A binder for this site on a putative flagellar export chaperone from Gammaproteobacteria faces a mixed chemical problem. The target's helices display aliphatic and aromatic side chains among charged and amide groups, so a partner has to cover nonpolar surface without stranding polar atoms away from water. Every structure and binding verdict here comes from computed prediction, not measurement.

Target sequence: MQDLSALFAQATQHCEQFIELLERERQALLDQDMPTLESLIQAKAPLIEALNADGQALAAHCARLGKPDSMSLTAFIASLNVPGLAEQHAAFLSAAEQCESSNLHNARLIRHSQHINSSLLDLLRNQGEASQNVYDRQGNASRSASGRPISRA

Starting minibinder, 71 residues: MSFEERIKSFFASAGEEDLEEYEKLKKELKELEESDDDDNKEKIKEVLKKLIILIQKVLNSQMIVFILNKI

The starting design lays its third helix along the target, while Phe3, Arg6 and Phe10 of its first helix meet the stretch from target Ile41 to Glu49. Each round makes one mutation in the incumbent, the best design so far.

Round 1 tests mutant Ile67Trp; predicted target binding is diminished. Binder Ile67, late in the third helix, sits among target Cys15, Leu51, Ala96 and Cys99, a nonpolar setting suited to a compact aliphatic group. The variant has no reliable modelled placement, so crowding by the much larger indole ring is only an inference.

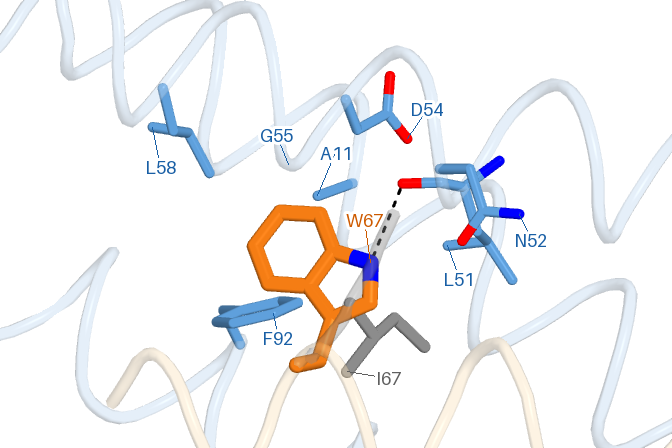
Ile67Trp, with the old side chain in gray, the new one in orange and target residues, including Leu51, Gly55 and Phe92, in blue. The close-ups each come from a single predicted structure, whose polar contacts are dashed; the description keeps to bonds found in a majority of the models.

In the Asn60Leu variant of round 2, predicted recognition of the target is poorer. Binder Asn60, on the third helix, hydrogen-bonds to target Glu25 and Lys44. Leucine is similar in size but can form neither bond. The variant's arrangement is uncertain, but leaving these charged groups without their partner is a plausible cost.

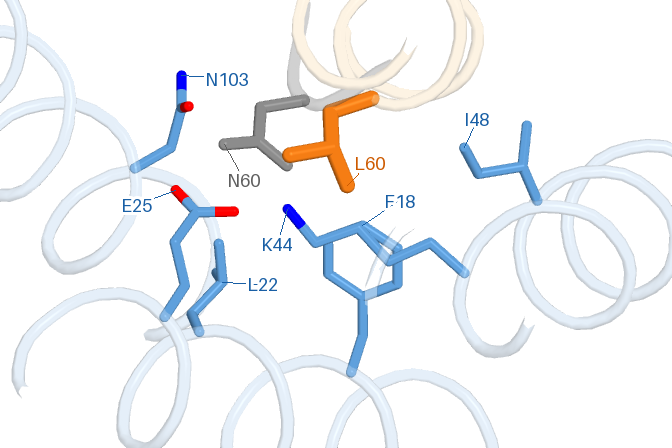
Asn60Leu laid onto the incumbent's pose, with target Phe18, Glu25, Lys44 and Asn103.

The Ile52Trp variant of round 3 is predicted to bind the target worse. From the third helix, binder Ile52 rests against target Met34, Leu37, Glu38 and Ile41. No dependable complex emerges with tryptophan, which suggests that hydrophobicity is not enough on this largely aliphatic patch and that shape also matters.

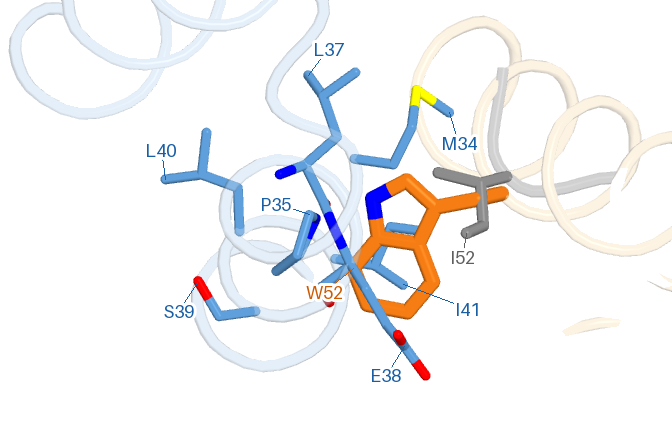
Ile52Trp laid onto the incumbent's pose, with target Met34, Leu37, Glu38 and Ile41.

In round 4, Ile52His, when placed in the incumbent, unfavorably shifts computed binding. Histidine is smaller than tryptophan, but it too replaces the branched chain against target Met34, Leu37 and Ile41 with a flat ring, and it adds polarity. Its contacts cannot be assigned, so either property could be responsible.

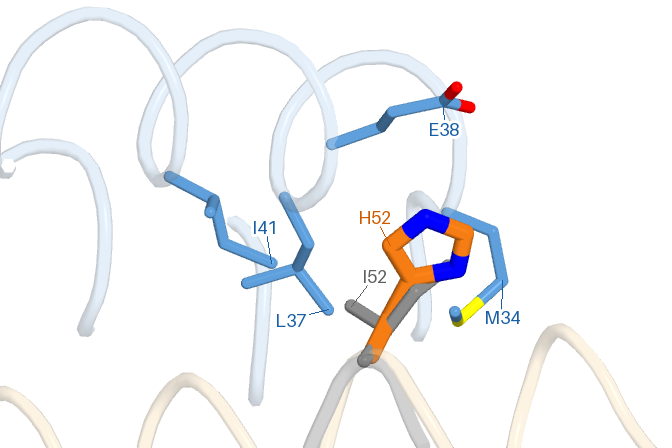
Ile52His beside target Met34, Leu37, Glu38 and Ile41.

Round 5 tests mutant Asn60Arg; modelled target binding is diminished. Arginine could in principle pair with target Glu25, but it would also bring positive charge toward target Lys44, the other partner of binder Asn60. The variant's geometry is unresolved. Taken with leucine, the result suggests that the site prefers a short, neutral group able to both donate and accept hydrogen bonds.

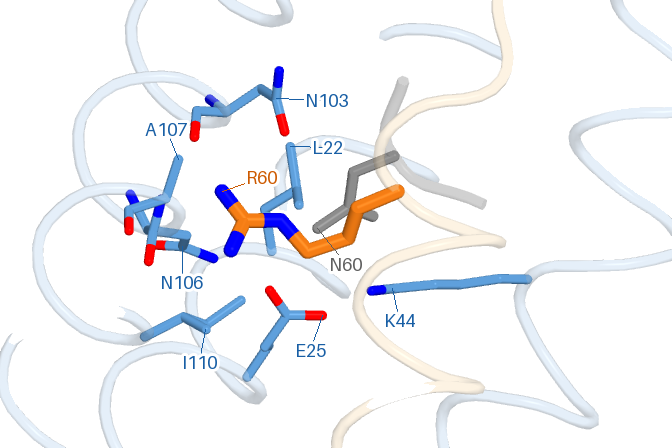
Asn60Arg laid onto the incumbent's pose, with target Glu25, Lys44, Asn103 and Ile110.

In the Phe10Leu variant of round 6, predicted recognition of the target is essentially intact. Binder Phe10 covers target Ala45 and Ile48 from the first helix. Leucine may supply enough nonpolar surface to stand in for the ring, but there is no trustworthy placement to confirm this. With no clear gain, Phe10 stays.

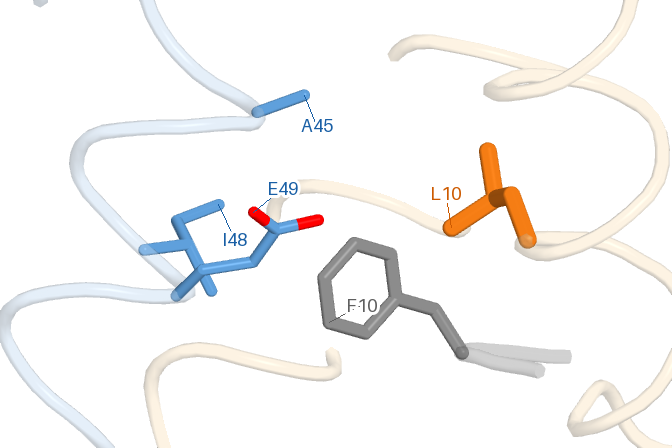
Phe10Leu beside target Ala45, Ile48 and Glu49.

The Ile52Asn variant of round 7 is expected to bind the target worse. Its contacts are uncertain, but a small amide would be poor cover for target Met34, Leu37 and Ile41. All three replacements of binder Ile52 fit a preference for a medium-sized aliphatic side chain.

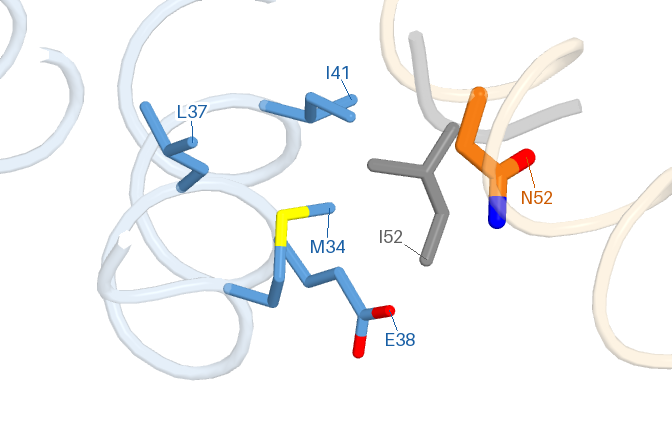
Ile52Asn beside target Met34, Leu37, Glu38 and Ile41.

In round 8, placing Ile7Ala in the incumbent leaves predicted binding about where it was. Binder Ile7, in the first helix, only grazes target Ile41, and alanine makes no consistent contact. The binder shifts: its Ile53 gains target Ile110 and its Ile67 gains target Phe18, while its Phe3, Arg6 and Ile52 lose packing against target Gln42, Glu49 and Ile41, respectively. These changes may roughly cancel, and the mutation is not kept.

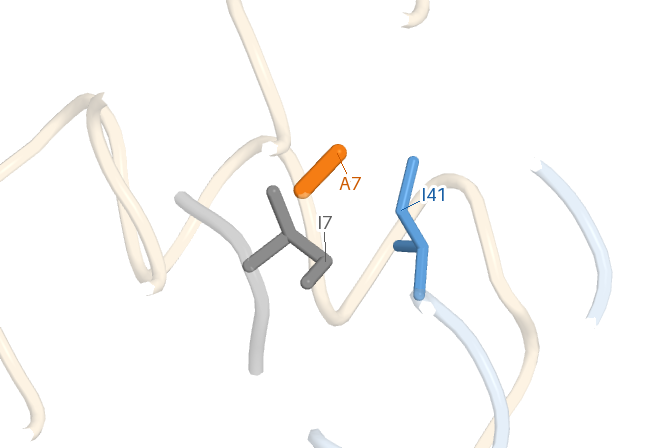
Ile7Ala beside target Ile41.

Round 9 tests mutant Gln56Trp; computed target binding is diminished. Binder Gln56, midway along the third helix, hydrogen-bonds to target Lys44 and the backbone of target Leu37 while lying against Ile41. The variant cannot be positioned with confidence, but a bulky indole is unlikely to reproduce the amide's bonding.

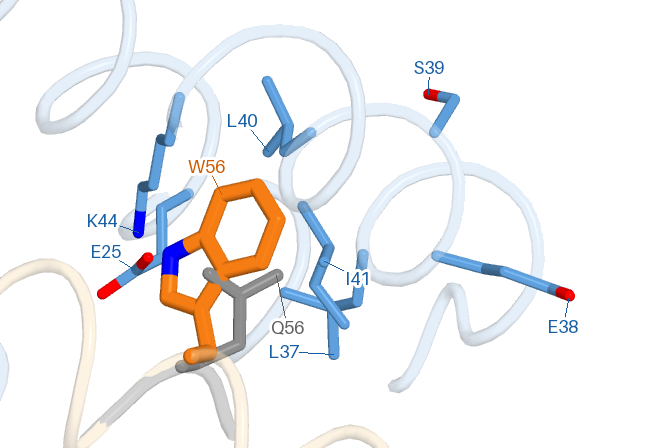
Gln56Trp laid onto the incumbent's pose, with target Leu37, Ile41 and Lys44.

In the Ile55Phe variant of round 10, modelled recognition of the target is poorer. Binder Ile55, on the third helix, touches only target Ile41. Phenylalanine is also nonpolar, so its larger, rigid ring may be the difficulty, although no reliable structure shows this.

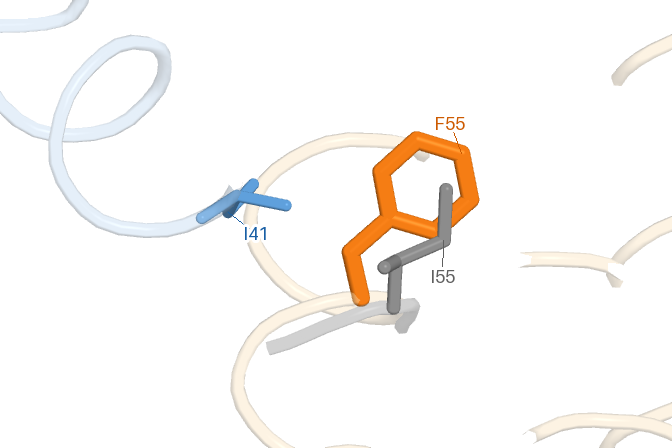
Ile55Phe beside target Ile41.

The Leu59Tyr variant of round 11 is predicted to bind the target worse. Binder Leu59, one helical turn further on, nestles among target Ile41, Lys44 and Ile48. Where tyrosine would sit is unclear, but its added length and hydroxyl may suit this space poorly. The starting design remains the incumbent.

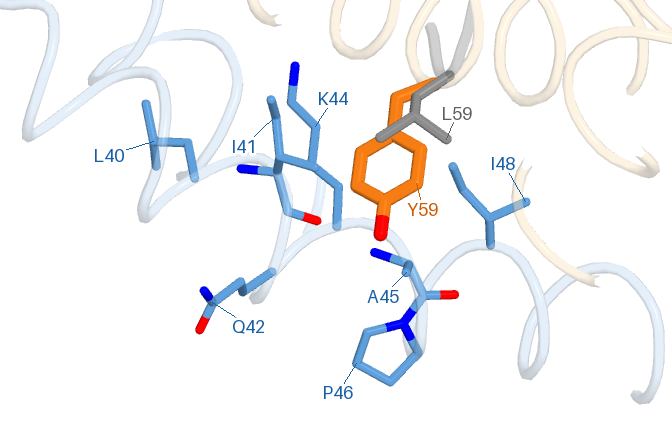
Leu59Tyr laid onto the incumbent's pose, with target Ile41, Lys44, Ala45 and Ile48.

In round 12, Lys50Val, when placed in the incumbent, produces a large favorable shift in predicted binding. Binder Lys50, on the third helix, has no lasting partner on the target, whereas valine lies against target Asn117 and Leu121. Binder Glu46 also gains target Asn117 and Leu120, and Glu28 of the binder's second helix forms a salt bridge with target Arg125. Replacing a long, charged chain with a short, nonpolar one probably lets this target helix settle against the binder, widening the interface. The variant becomes the incumbent.

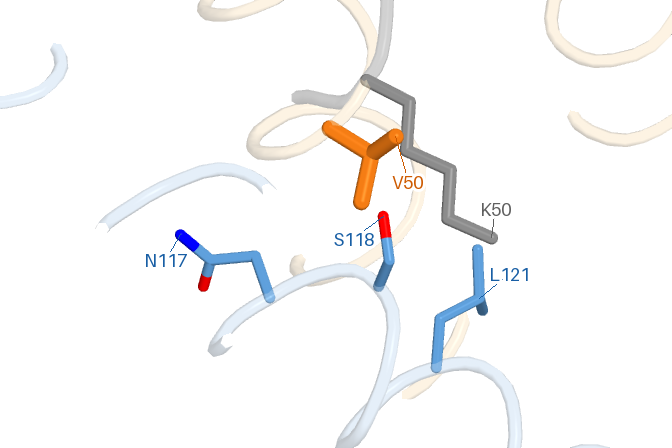
Lys50Val beside target Asn117, Ser118 and Leu121.

Round 13 tests mutant Lys70Phe; computed target binding is enhanced. In the incumbent, binder Lys70, at the end of the third helix, touches target Phe92. Phenylalanine keeps that contact and adds target Phe8, Ala11, Asp54, Gly55 and Leu58. The ring appears to fill a mostly nonpolar recess that lysine uses poorly. The mutation is carried forward alongside Lys50Val.

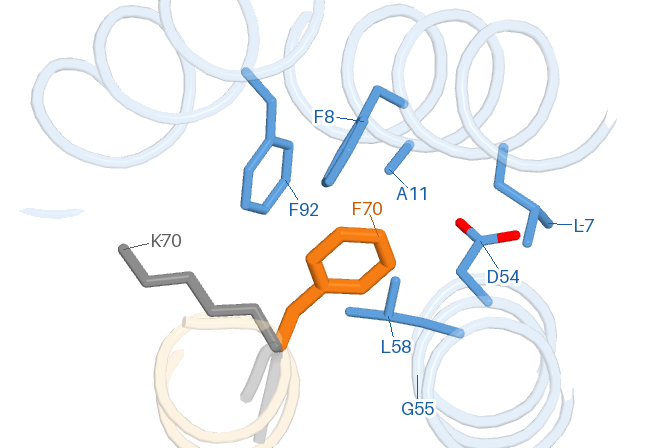
Lys70Phe beside target Phe8, Ala11, Asp54, Gly55, Leu58 and Phe92.

In the Met63Leu variant of round 14, predicted recognition of the target is poorer. From the third helix, binder Met63 reaches target Phe18, Leu47, Ile48 and Leu51. Leucine keeps Phe18 but trades the three aliphatic partners for target Cys99 and Asn103, while binder Ile64 loses target Phe18, Cys99 and Asn103. New contacts elsewhere, including a backbone hydrogen bond from binder Asn60 to target Asn103, evidently do not compensate. Methionine's longer, unbranched chain probably fits this pocket better, and it stays.

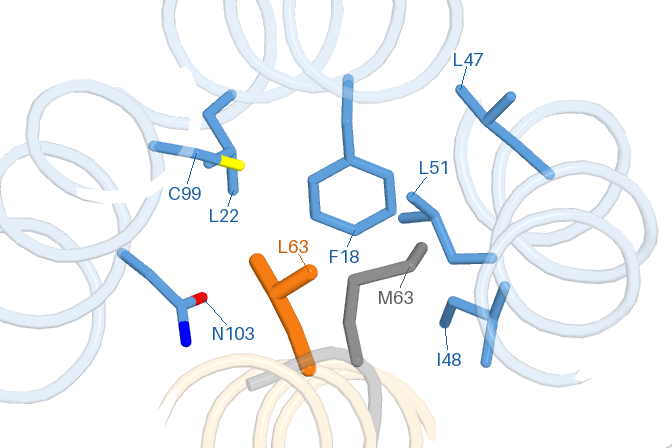
Met63Leu beside target Phe18, Leu47, Ile48, Leu51, Cys99 and Asn103.

The Ile71Ala variant of round 15 is expected to bind the target about as well. Binder Ile71, the last residue and just beyond the third helix, leans on target Leu93, whereas alanine only brushes target Phe92 and Leu93. This terminal contact seems to contribute little, and the incumbent is unchanged.

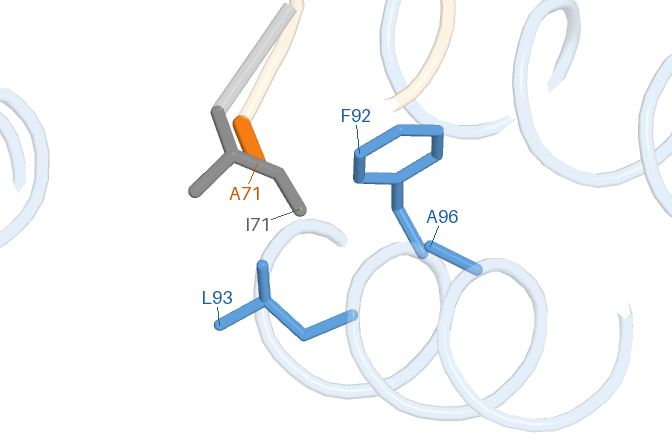
Ile71Ala beside target Phe92, Leu93 and Ala96.

In round 16, placing Lys57Glu in the incumbent shifts modelled binding unfavorably. Binder Lys57, on the third helix, skims target Ile110 and Gln114, whereas glutamate hydrogen-bonds to Gln114. Binder Arg6, Ile53 and Gln56 also gain target Pro46, Met34 and Ile110, respectively. However, binder Asn60 loses its bonds to target Glu25 and Lys44, and binder Leu59 no longer touches Lys44. The charge reversal seems to trade central hydrogen bonds for a less valuable one, and it is not kept.

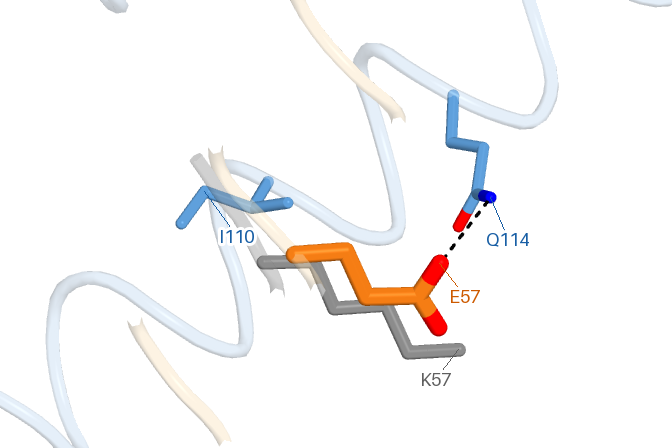
Lys57Glu beside target Ile110 and Gln114.

The best design overall is Lys50Val + Lys70Phe. It is predicted to bind far better than the starting design, and its interface is modelled with confidence.

Final sequence: MSFEERIKSFFASAGEEDLEEYEKLKKELKELEESDDDDNKEKIKEVLKVLIILIQKVLNSQMIVFILNFI

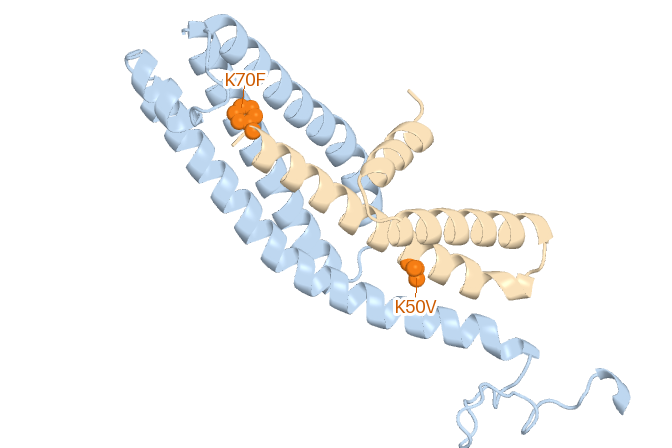
The final complex, with the target in pale blue, the binder in pale orange and the side chains introduced by Lys50Val + Lys70Phe as orange spheres.

The predictions favor a binder whose third helix carries the interface, with closely fitted nonpolar side chains around a small polar center. At that center, the amides of binder Gln56 and Asn60 engage target Glu25, Lys44 and the Leu37 backbone. Binder Ile52, Ile55 and Leu59 provide aliphatic cover around target Ile41, while flexible Met63 and compact Ile64 and Ile67 occupy the surface around target Phe18, Leu51 and Cys99. The first helix adds packing and a salt bridge from binder Arg6 to target Glu49.

The predicted gains come from replacing lysines toward either end of this interface: a small nonpolar residue at binder position 50, facing target Asn117 and Leu121, and an aromatic ring at position 70, among target Phe8, Leu58 and Phe92. Binder positions 7, 10 and 71 each tolerate the smaller side chain tried, without clear benefit. The predictions disfavor aromatic bulk at 52, 55, 56, 59 and 67, polar residues at 52, leucine or arginine in place of the amide at 60, leucine at 63 and glutamate at 57.